Student: The target is a GIY-YIG domain-containing protein from Actinomycetes, and the binder is an 87-residue minibinder.
Target sequence: MPGRRYLLTSWLVRAMIPEHTIGTYTLWAPDAPIYIGRSDTCLRRRLIEHTATWAPDTRFTFDVSRTAQDAFAMECSLFHALGDSTSNVEHPPRASRSDPACPFCRSTVTAILDNRLTQGMNQ
Starting binder sequence: YKKALKRFEKLLKKFKKGKNTNSDALELFEAWEDLLKSFKKFKKEKKKAIKKSSSESSELKAELLSEELNIQEIIKEFARSFIKFLQ

Co-folded model of the target and the binder:
């Protein structure tokens, strides 16, 4: 089933999202997505900060991740799918330069799959 | 768009159930790319229709929103499965 969009208010963010939770989010106008982001540290705090920035009828959806790398990957997948409808202009940045690149760019996918066919490559 | 979505959903369901080769993963990825391209076209066409029809614009906006939400949920499912396969 499609995820429910929640009204972007501090009390609802606190009700739905535990402290110190890593994850991704989409912000929604009444009829369209408007922003995609992630938090590598505290998703609750990031969304509460957004309550002061966006129109009062703004809603959110979210997805919890176990690691910053997983949150980056999820943010990337959302960007590829919905980013052309939002105010996002740049591909999401990695949390660290040493982290793997976006797993949904074709060049990255083909490199990973080719590496599996050849022994000894460190990717 | 609807054809590409149906094909993608079939491939994703198969991918989640079985052992997969690199060829299976690439097929799913290509179906995902095709889905996103066709979705972009669908959004463009719907937005044009919204501009042209003031009397139908709220129904058309609701349809587009419903598809954006559906795409988000399917893409999350894809991302979880595909990331796991690549690791």
């Amino acid at each position: 089933m499609p995820g429910r969009r929640y009204l972007l208010t501090s009390w609802l963010v606190r009700a739905m999202i535990p402290e110190h939770t890593i994850g991704t989010y989409t912000l929604w106008a009444p009829d369209a997505p408007i922003y995609i982001g992630r938090s590598d540290t505290c998703l609750r705090r990031r969304l509460i900060e957004h309550t002061a920035t966006w129109a009062p009828d703004t809603r959110f959806t979210f997805d919890v991740s176990r690691t910053a790398q997983d949150a980056f990957a999820m943010e990337c997948s959302l960007f590829h799918a919905l980013g052309d409808s939002t105010s996002n202009v740049e591909h999401p940045p990695r949390a660290s330069r040493s982290d793997p690149a976006c797993p949904f760019c074709r060049s990255t996918v083909t490199a990973i799959l080719d590496n599996r066919l050849t022994q000894g490559m460190n990717q | 768009y609807k054809k590409a979505l149906k094909r993608f959903e079939k491939l994703l369901k198969k991918f989640k159930k079985g052992k997969n080769t690199n060829s299976d993963a690439l097929e799913l990825f290509e179906a995902w790319e095709d889905l996103l391209k066709s979705f972009k076209k669908f959004k463009k066409e719907k937005k044009k229709a919204i501009k042209k029809s003031s009397s139908e614009s709220s129904e058309l906006k609701a349809e587009l929103l419903s598809e954006e939400l559906n795409i988000q949920e399917i893409i999350k499912e894809f991302a979880r499965s595909f990331i796991k396969f690549l690791q």
Everything we say about structure or binding comes from computed models, not from measurements. Take E73L first. E73 is on the binder's helix 3, against the target's P2. What does leucine do there?

Tutor: The mutant is predicted to bind about as well as the starting design, so the template stays unchanged. E73 packs on P2; L73 packs on P2 and its neighbor G3. The charge wasn't paired with anything on the target, which may be why losing it costs little, and the extra contact adds nothing noticeable.

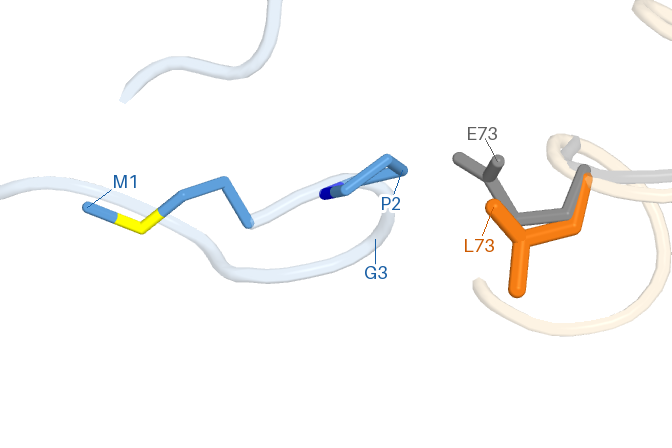
E73L, with the old side chain in gray, the new one in orange, and the target's M1, P2 and G3 in blue. Only one of the repeated predictions is pictured each time, with dashes for its possible hydrogen bonds; the text counts only contacts that most of the models share.

Student: Next is a double mutant, E68S/E73Q. Both residues are on helix 3, and E68 packs on the target's W28 and P33 and hydrogen-bonds to S85.

Tutor: In silico it neither outperforms nor underperforms the template, which stays as it is. S68 keeps only W28, losing P33 and the hydrogen bond to S85, while Q73 still packs on P2. Since E68 gives up real contacts without a visible penalty, perhaps they were worth little, but with two edits at once one could be masking the other.

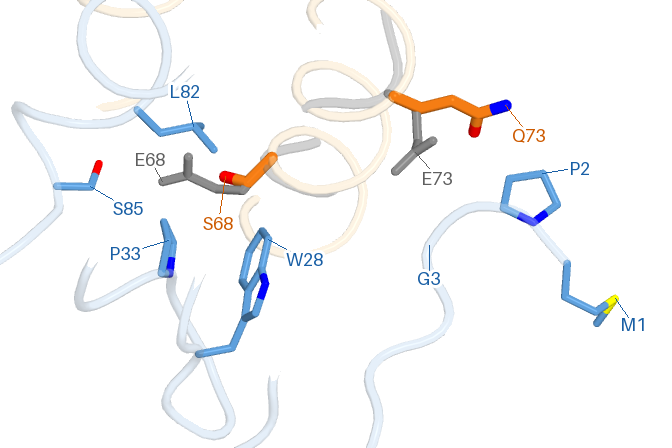
E68S/E73Q beside the target's P2, G3, W28, P33 and S85.

Student: What about N22M/Q72L? N22, on helix 2, hydrogen-bonds to the backbone of the target's L113. Q72, on helix 3, hydrogen-bonds to T26 and T61 and packs on L78 and L82.

Tutor: This mutant is expected to be a weaker binder, so it is dropped. M22 reaches more of the target, packing on L113, R116 and L117, but its hydrogen bond is gone. L72 loses both of its hydrogen bonds and keeps only packing on T61. Leucine can't satisfy polar threonines, which is a likely part of the cost, though the pair doesn't show how much each edit contributes.

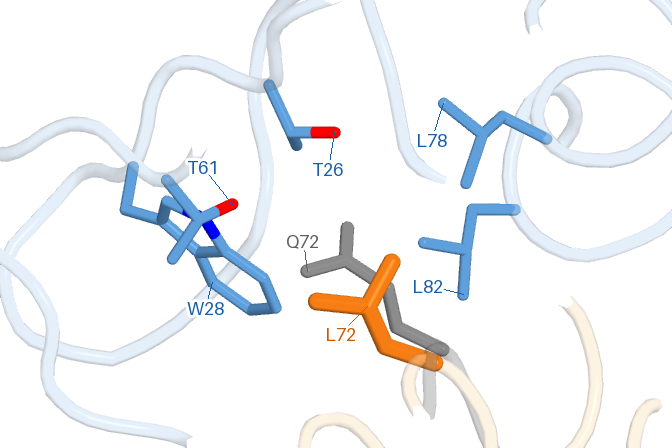
The Q72L edit, with the target's T26, W28, T61, L78 and L82.

Student: Back to position 68 with a single edit, E68I. This swaps the charged residue for a greasy, branched one.

Tutor: E68I is predicted to bind better, and it becomes the new template. I68 still packs on W28 and P33 but gives up the hydrogen bond to S85. A plausible reason is that a hydrophobic side chain suits a tryptophan and a proline better than a charged one does. There are also shifts at the end of helix 3: Q87 gains a hydrogen bond to D70, and L86 loses its backbone hydrogen bond to R116.

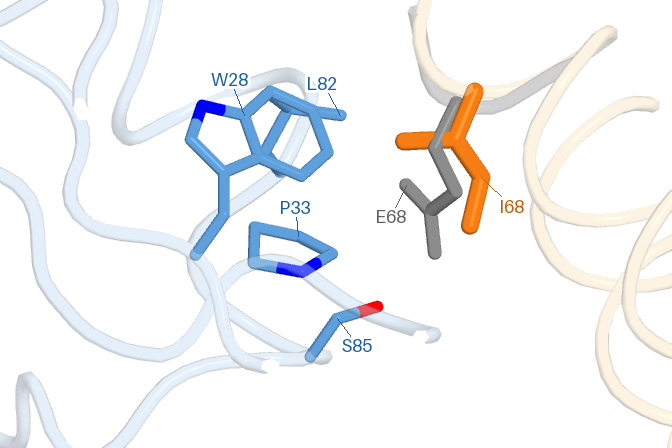
E68I against the target's W28, P33, L82 and S85.

Student: With I68 in place, consider A79H. A79 is a small residue on helix 3, packed on the target's M74 and F104.

Tutor: The mutant is predicted to bind worse than the template, even though H79 touches more: A73, M74, S77 and F104, with a hydrogen bond to S77. Around it, R80 loses its salt bridge with D63 while K76 gains one, and F85 no longer packs on R116. The likeliest reading is that a larger, polar ring disturbs a spot that suits a small residue. The template keeps A79.

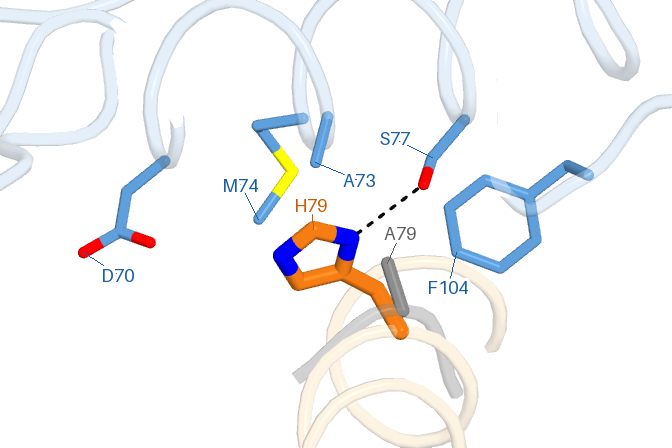
A79H among the target's A73, M74, S77 and F104.

Student: K43R keeps the positive charge on helix 2. K43 has a salt bridge with the target's D84 and a hydrogen bond to S85.

Tutor: No real change is predicted, and K43 stays. R43 makes the same salt bridge and the same hydrogen bond. That fits the simple idea that the charge matters here more than which basic residue carries it.

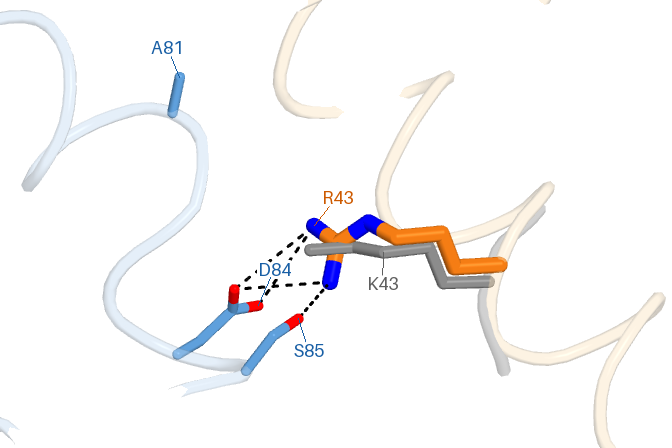
K43R facing the target's D84 and S85.

Student: And K76M, on helix 3? K76 hydrogen-bonds to the backbone of the target's F62 and packs on D63 and M74.

Tutor: It is computed to be neither favorable nor unfavorable, so the template is kept. M76 loses the hydrogen bond but still packs on D63 and M74. The long, flexible side chain may preserve enough contact to make up for the missing charge.

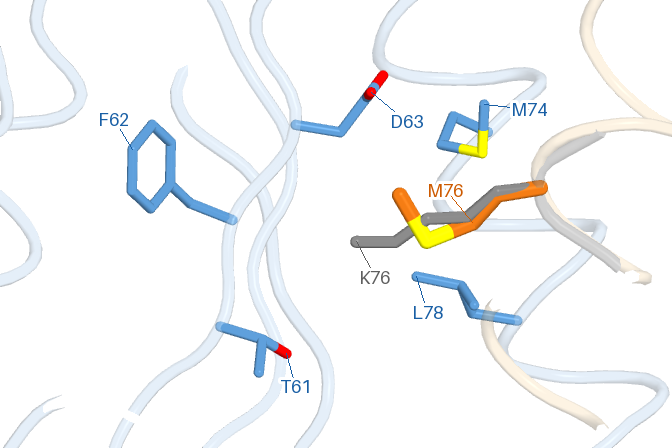
K76M near the target's F62, D63 and M74.

Student: F29I/F82W changes two aromatics. F29 on helix 2 packs on the target's F104, R106 and V109; F82 on helix 3 packs on F104 and V109.

Tutor: The double mutant is expected to bind about as strongly as the template, which doesn't change. I29 shrinks to a single contact, V109. W82 holds F104, adds P103 and hydrogen-bonds to P103's backbone. The larger aromatic may be compensating for the smaller residue, but the two edits were never separated.

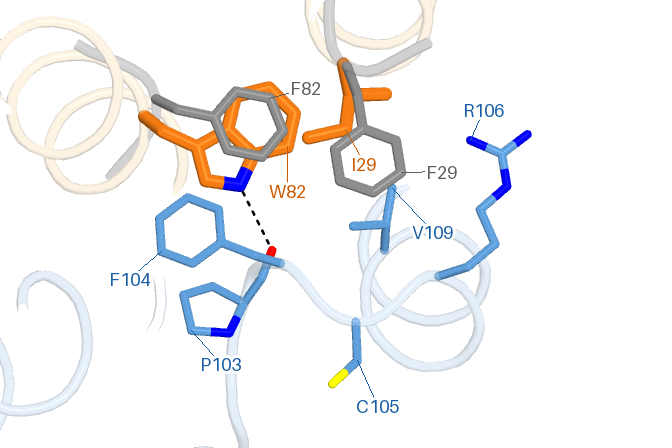
F29I/F82W around the target's P103, F104, R106 and V109.

Student: Position 73 again, this time E73R. In the current template, E73 packs on P2 and G3 and hydrogen-bonds to G3's backbone.

Tutor: Once more the prediction hardly moves, and E73 remains. R73 keeps P2 but loses G3 and the hydrogen bond. Leucine and arginine alone, and glutamine alongside E68S, all come out level, so this position seems to tolerate very different side chains.

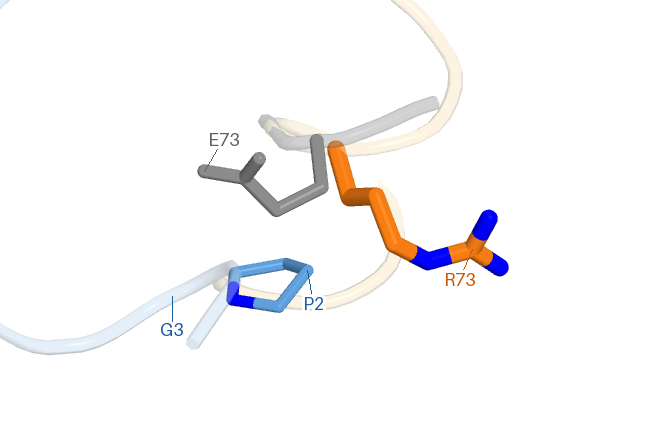
E73R next to the target's P2 and G3.

Student: E33D shortens an acid on helix 2 that has a salt bridge with the target's R106.

Tutor: The mutant matches the template in silico, so E33 is retained. D33 keeps the salt bridge with R106. An acid opposite an arginine is sensible chemistry, and either length appears to serve.

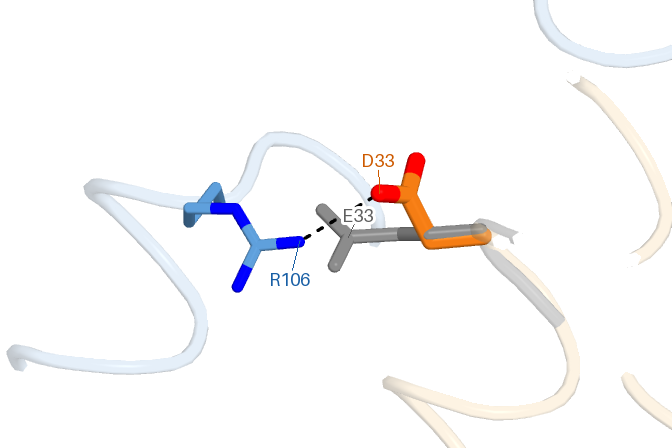
E33D opposite the target's R106.

Student: Now F85W, near the end of helix 3. F85 packs on the target's R116, and its backbone hydrogen-bonds to the same residue.

Tutor: It is predicted to bind no better and no worse, and F85 stays. W85 packs on both L113 and R116, while the backbone hydrogen bond from position 85 is replaced by one from L86. One aromatic stands in for another, which probably explains the even result.

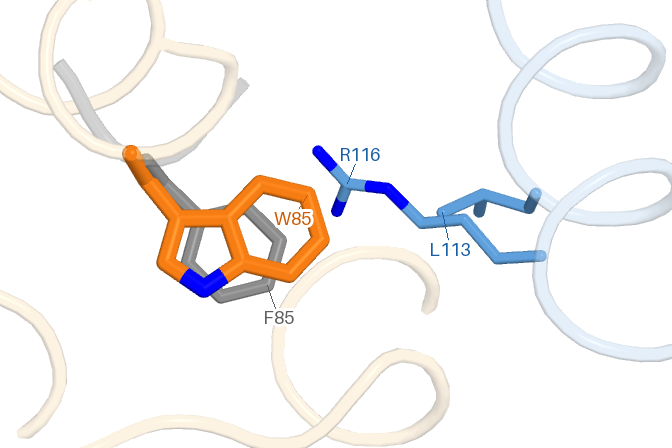
F85W with the target's L113 and R116.

Student: What of S81A, on helix 3? S81 has no steady contact with the target.

Tutor: Predicted binding is essentially unchanged, and the template keeps S81. A81 makes no steady contact either, so there is little at the interface for this edit to alter.

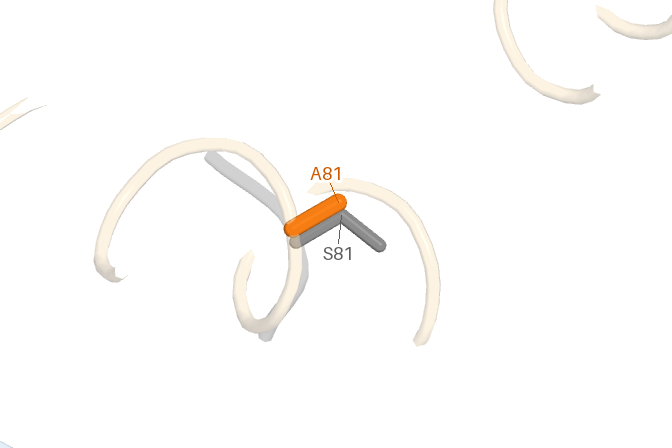
S81A, with no target residue close enough to be drawn.

Student: L36Y/F78Y brings in two tyrosines. L36 on helix 2 packs on the target's H80 and A81, and F78 on helix 3 packs on F104.

Tutor: This pair outperforms the template in silico and replaces it, so Y36 and Y78 join I68. The contacts don't explain the gain. Y36 keeps only A81, Y78 still packs on F104, and nearby W32 swaps H80 and F104 for A81. Nor can we tell which tyrosine helps, or whether both do.

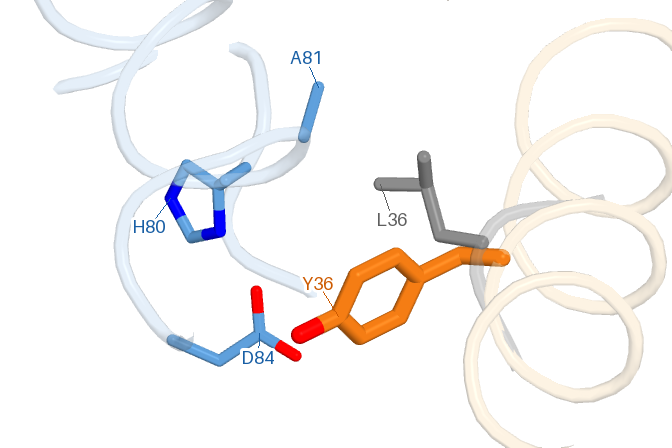
The L36Y edit near the target's H80, A81 and D84.

Student: I71K puts a charge on helix 3, where I71 sits at the edge of the target's A81 and L82 with only slight contact.

Tutor: It is predicted to bind far worse, a large drop, and I71 is kept. K71 even gains a hydrogen bond to A81's backbone. Placing a charge beside nonpolar residues probably costs more than that bond returns. It also shows that a residue with few contacts can still matter.

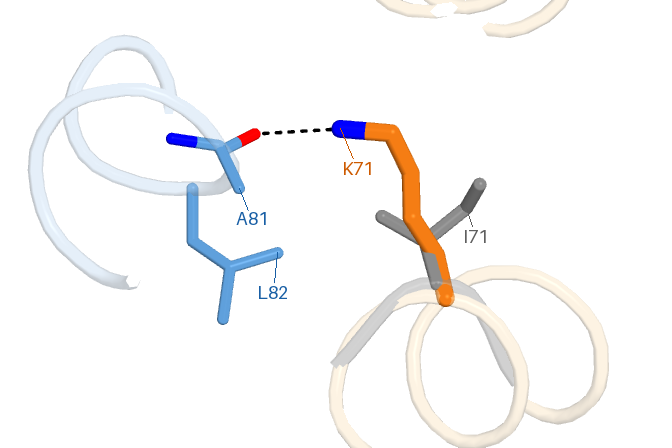
I71K beside the target's A81 and L82.

Student: F85D returns to position 85. F85 now packs on the target's L113 and R116 and keeps its backbone hydrogen bond to R116.

Tutor: The edit is computed to be unfavorable, so F85 stays. D85 forms a salt bridge with R116 but loses the packing on L113 and R116, and the backbone hydrogen bond. Tryptophan also lost that backbone bond and came out level, so the missing aromatic packing is the likelier cause.

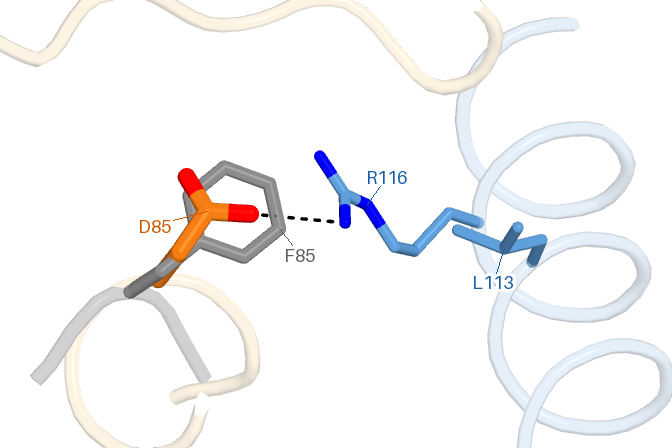
F85D by the target's L113 and R116.

Student: L86D places the same acid one residue along. L86 packs on the target's I112.

Tutor: Here the mutant is predicted to bind more tightly than the template, and it is carried forward. D86 trades the I112 contact for a salt bridge with R116. Beside it, F82 picks up I112, and F85 remains in place. The likely gain is an acid paired with R116 without giving up the aromatic at 85.

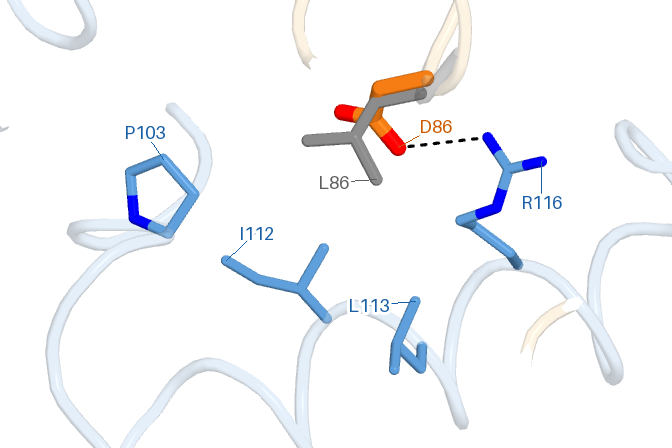
L86D with the target's P103, I112, L113 and R116.

Student: So which design is the overall best, and what does it teach about this target?

Tutor: The last mutant is the best, carrying E68I, L36Y, F78Y and L86D, and it is predicted to bind far better than the starting design.
Final binder sequence: YKKALKRFEKLLKKFKKGKNTNSDALELFEAWEDLYKSFKKFKKEKKKAIKKSSSESSELKAELLSEILNIQEIIKEYARSFIKFDQ

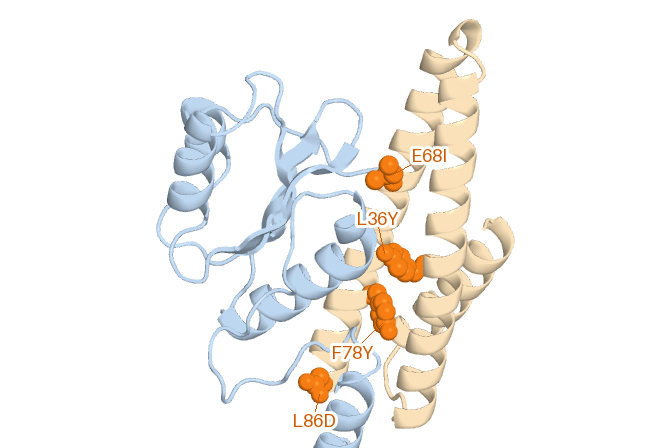
The whole final complex, target in pale blue and binder in pale orange, with the side chains that differ from the start as orange spheres.

Student: What does this target want from a binder, then?

Tutor: The predictions favor a helix 3 that is greasy where the target is. Use isoleucine at 68 against W28 and P33, keep isoleucine at 71 by A81 and L82, and keep a large aromatic at 85 over L113 and R116. Alanine at 79 is favored over histidine near M74 and F104.

Charges do best opposite a partner: an acid at 86 for R116, an acid at 33 for R106, and a base at 43 for D84. The two acids tried near R116 show that a salt bridge pays only if it doesn't cost good packing.

Keeping N22 and Q72 is the cautious choice, since changing both together lost hydrogen bonds and predicted affinity. Tyrosines at 36 and 78 are favored as a pair, for reasons the contacts leave open. Positions 73 and 81 look forgiving. Above all, avoid a charge at 71, and don't judge an edit by how many contacts it adds.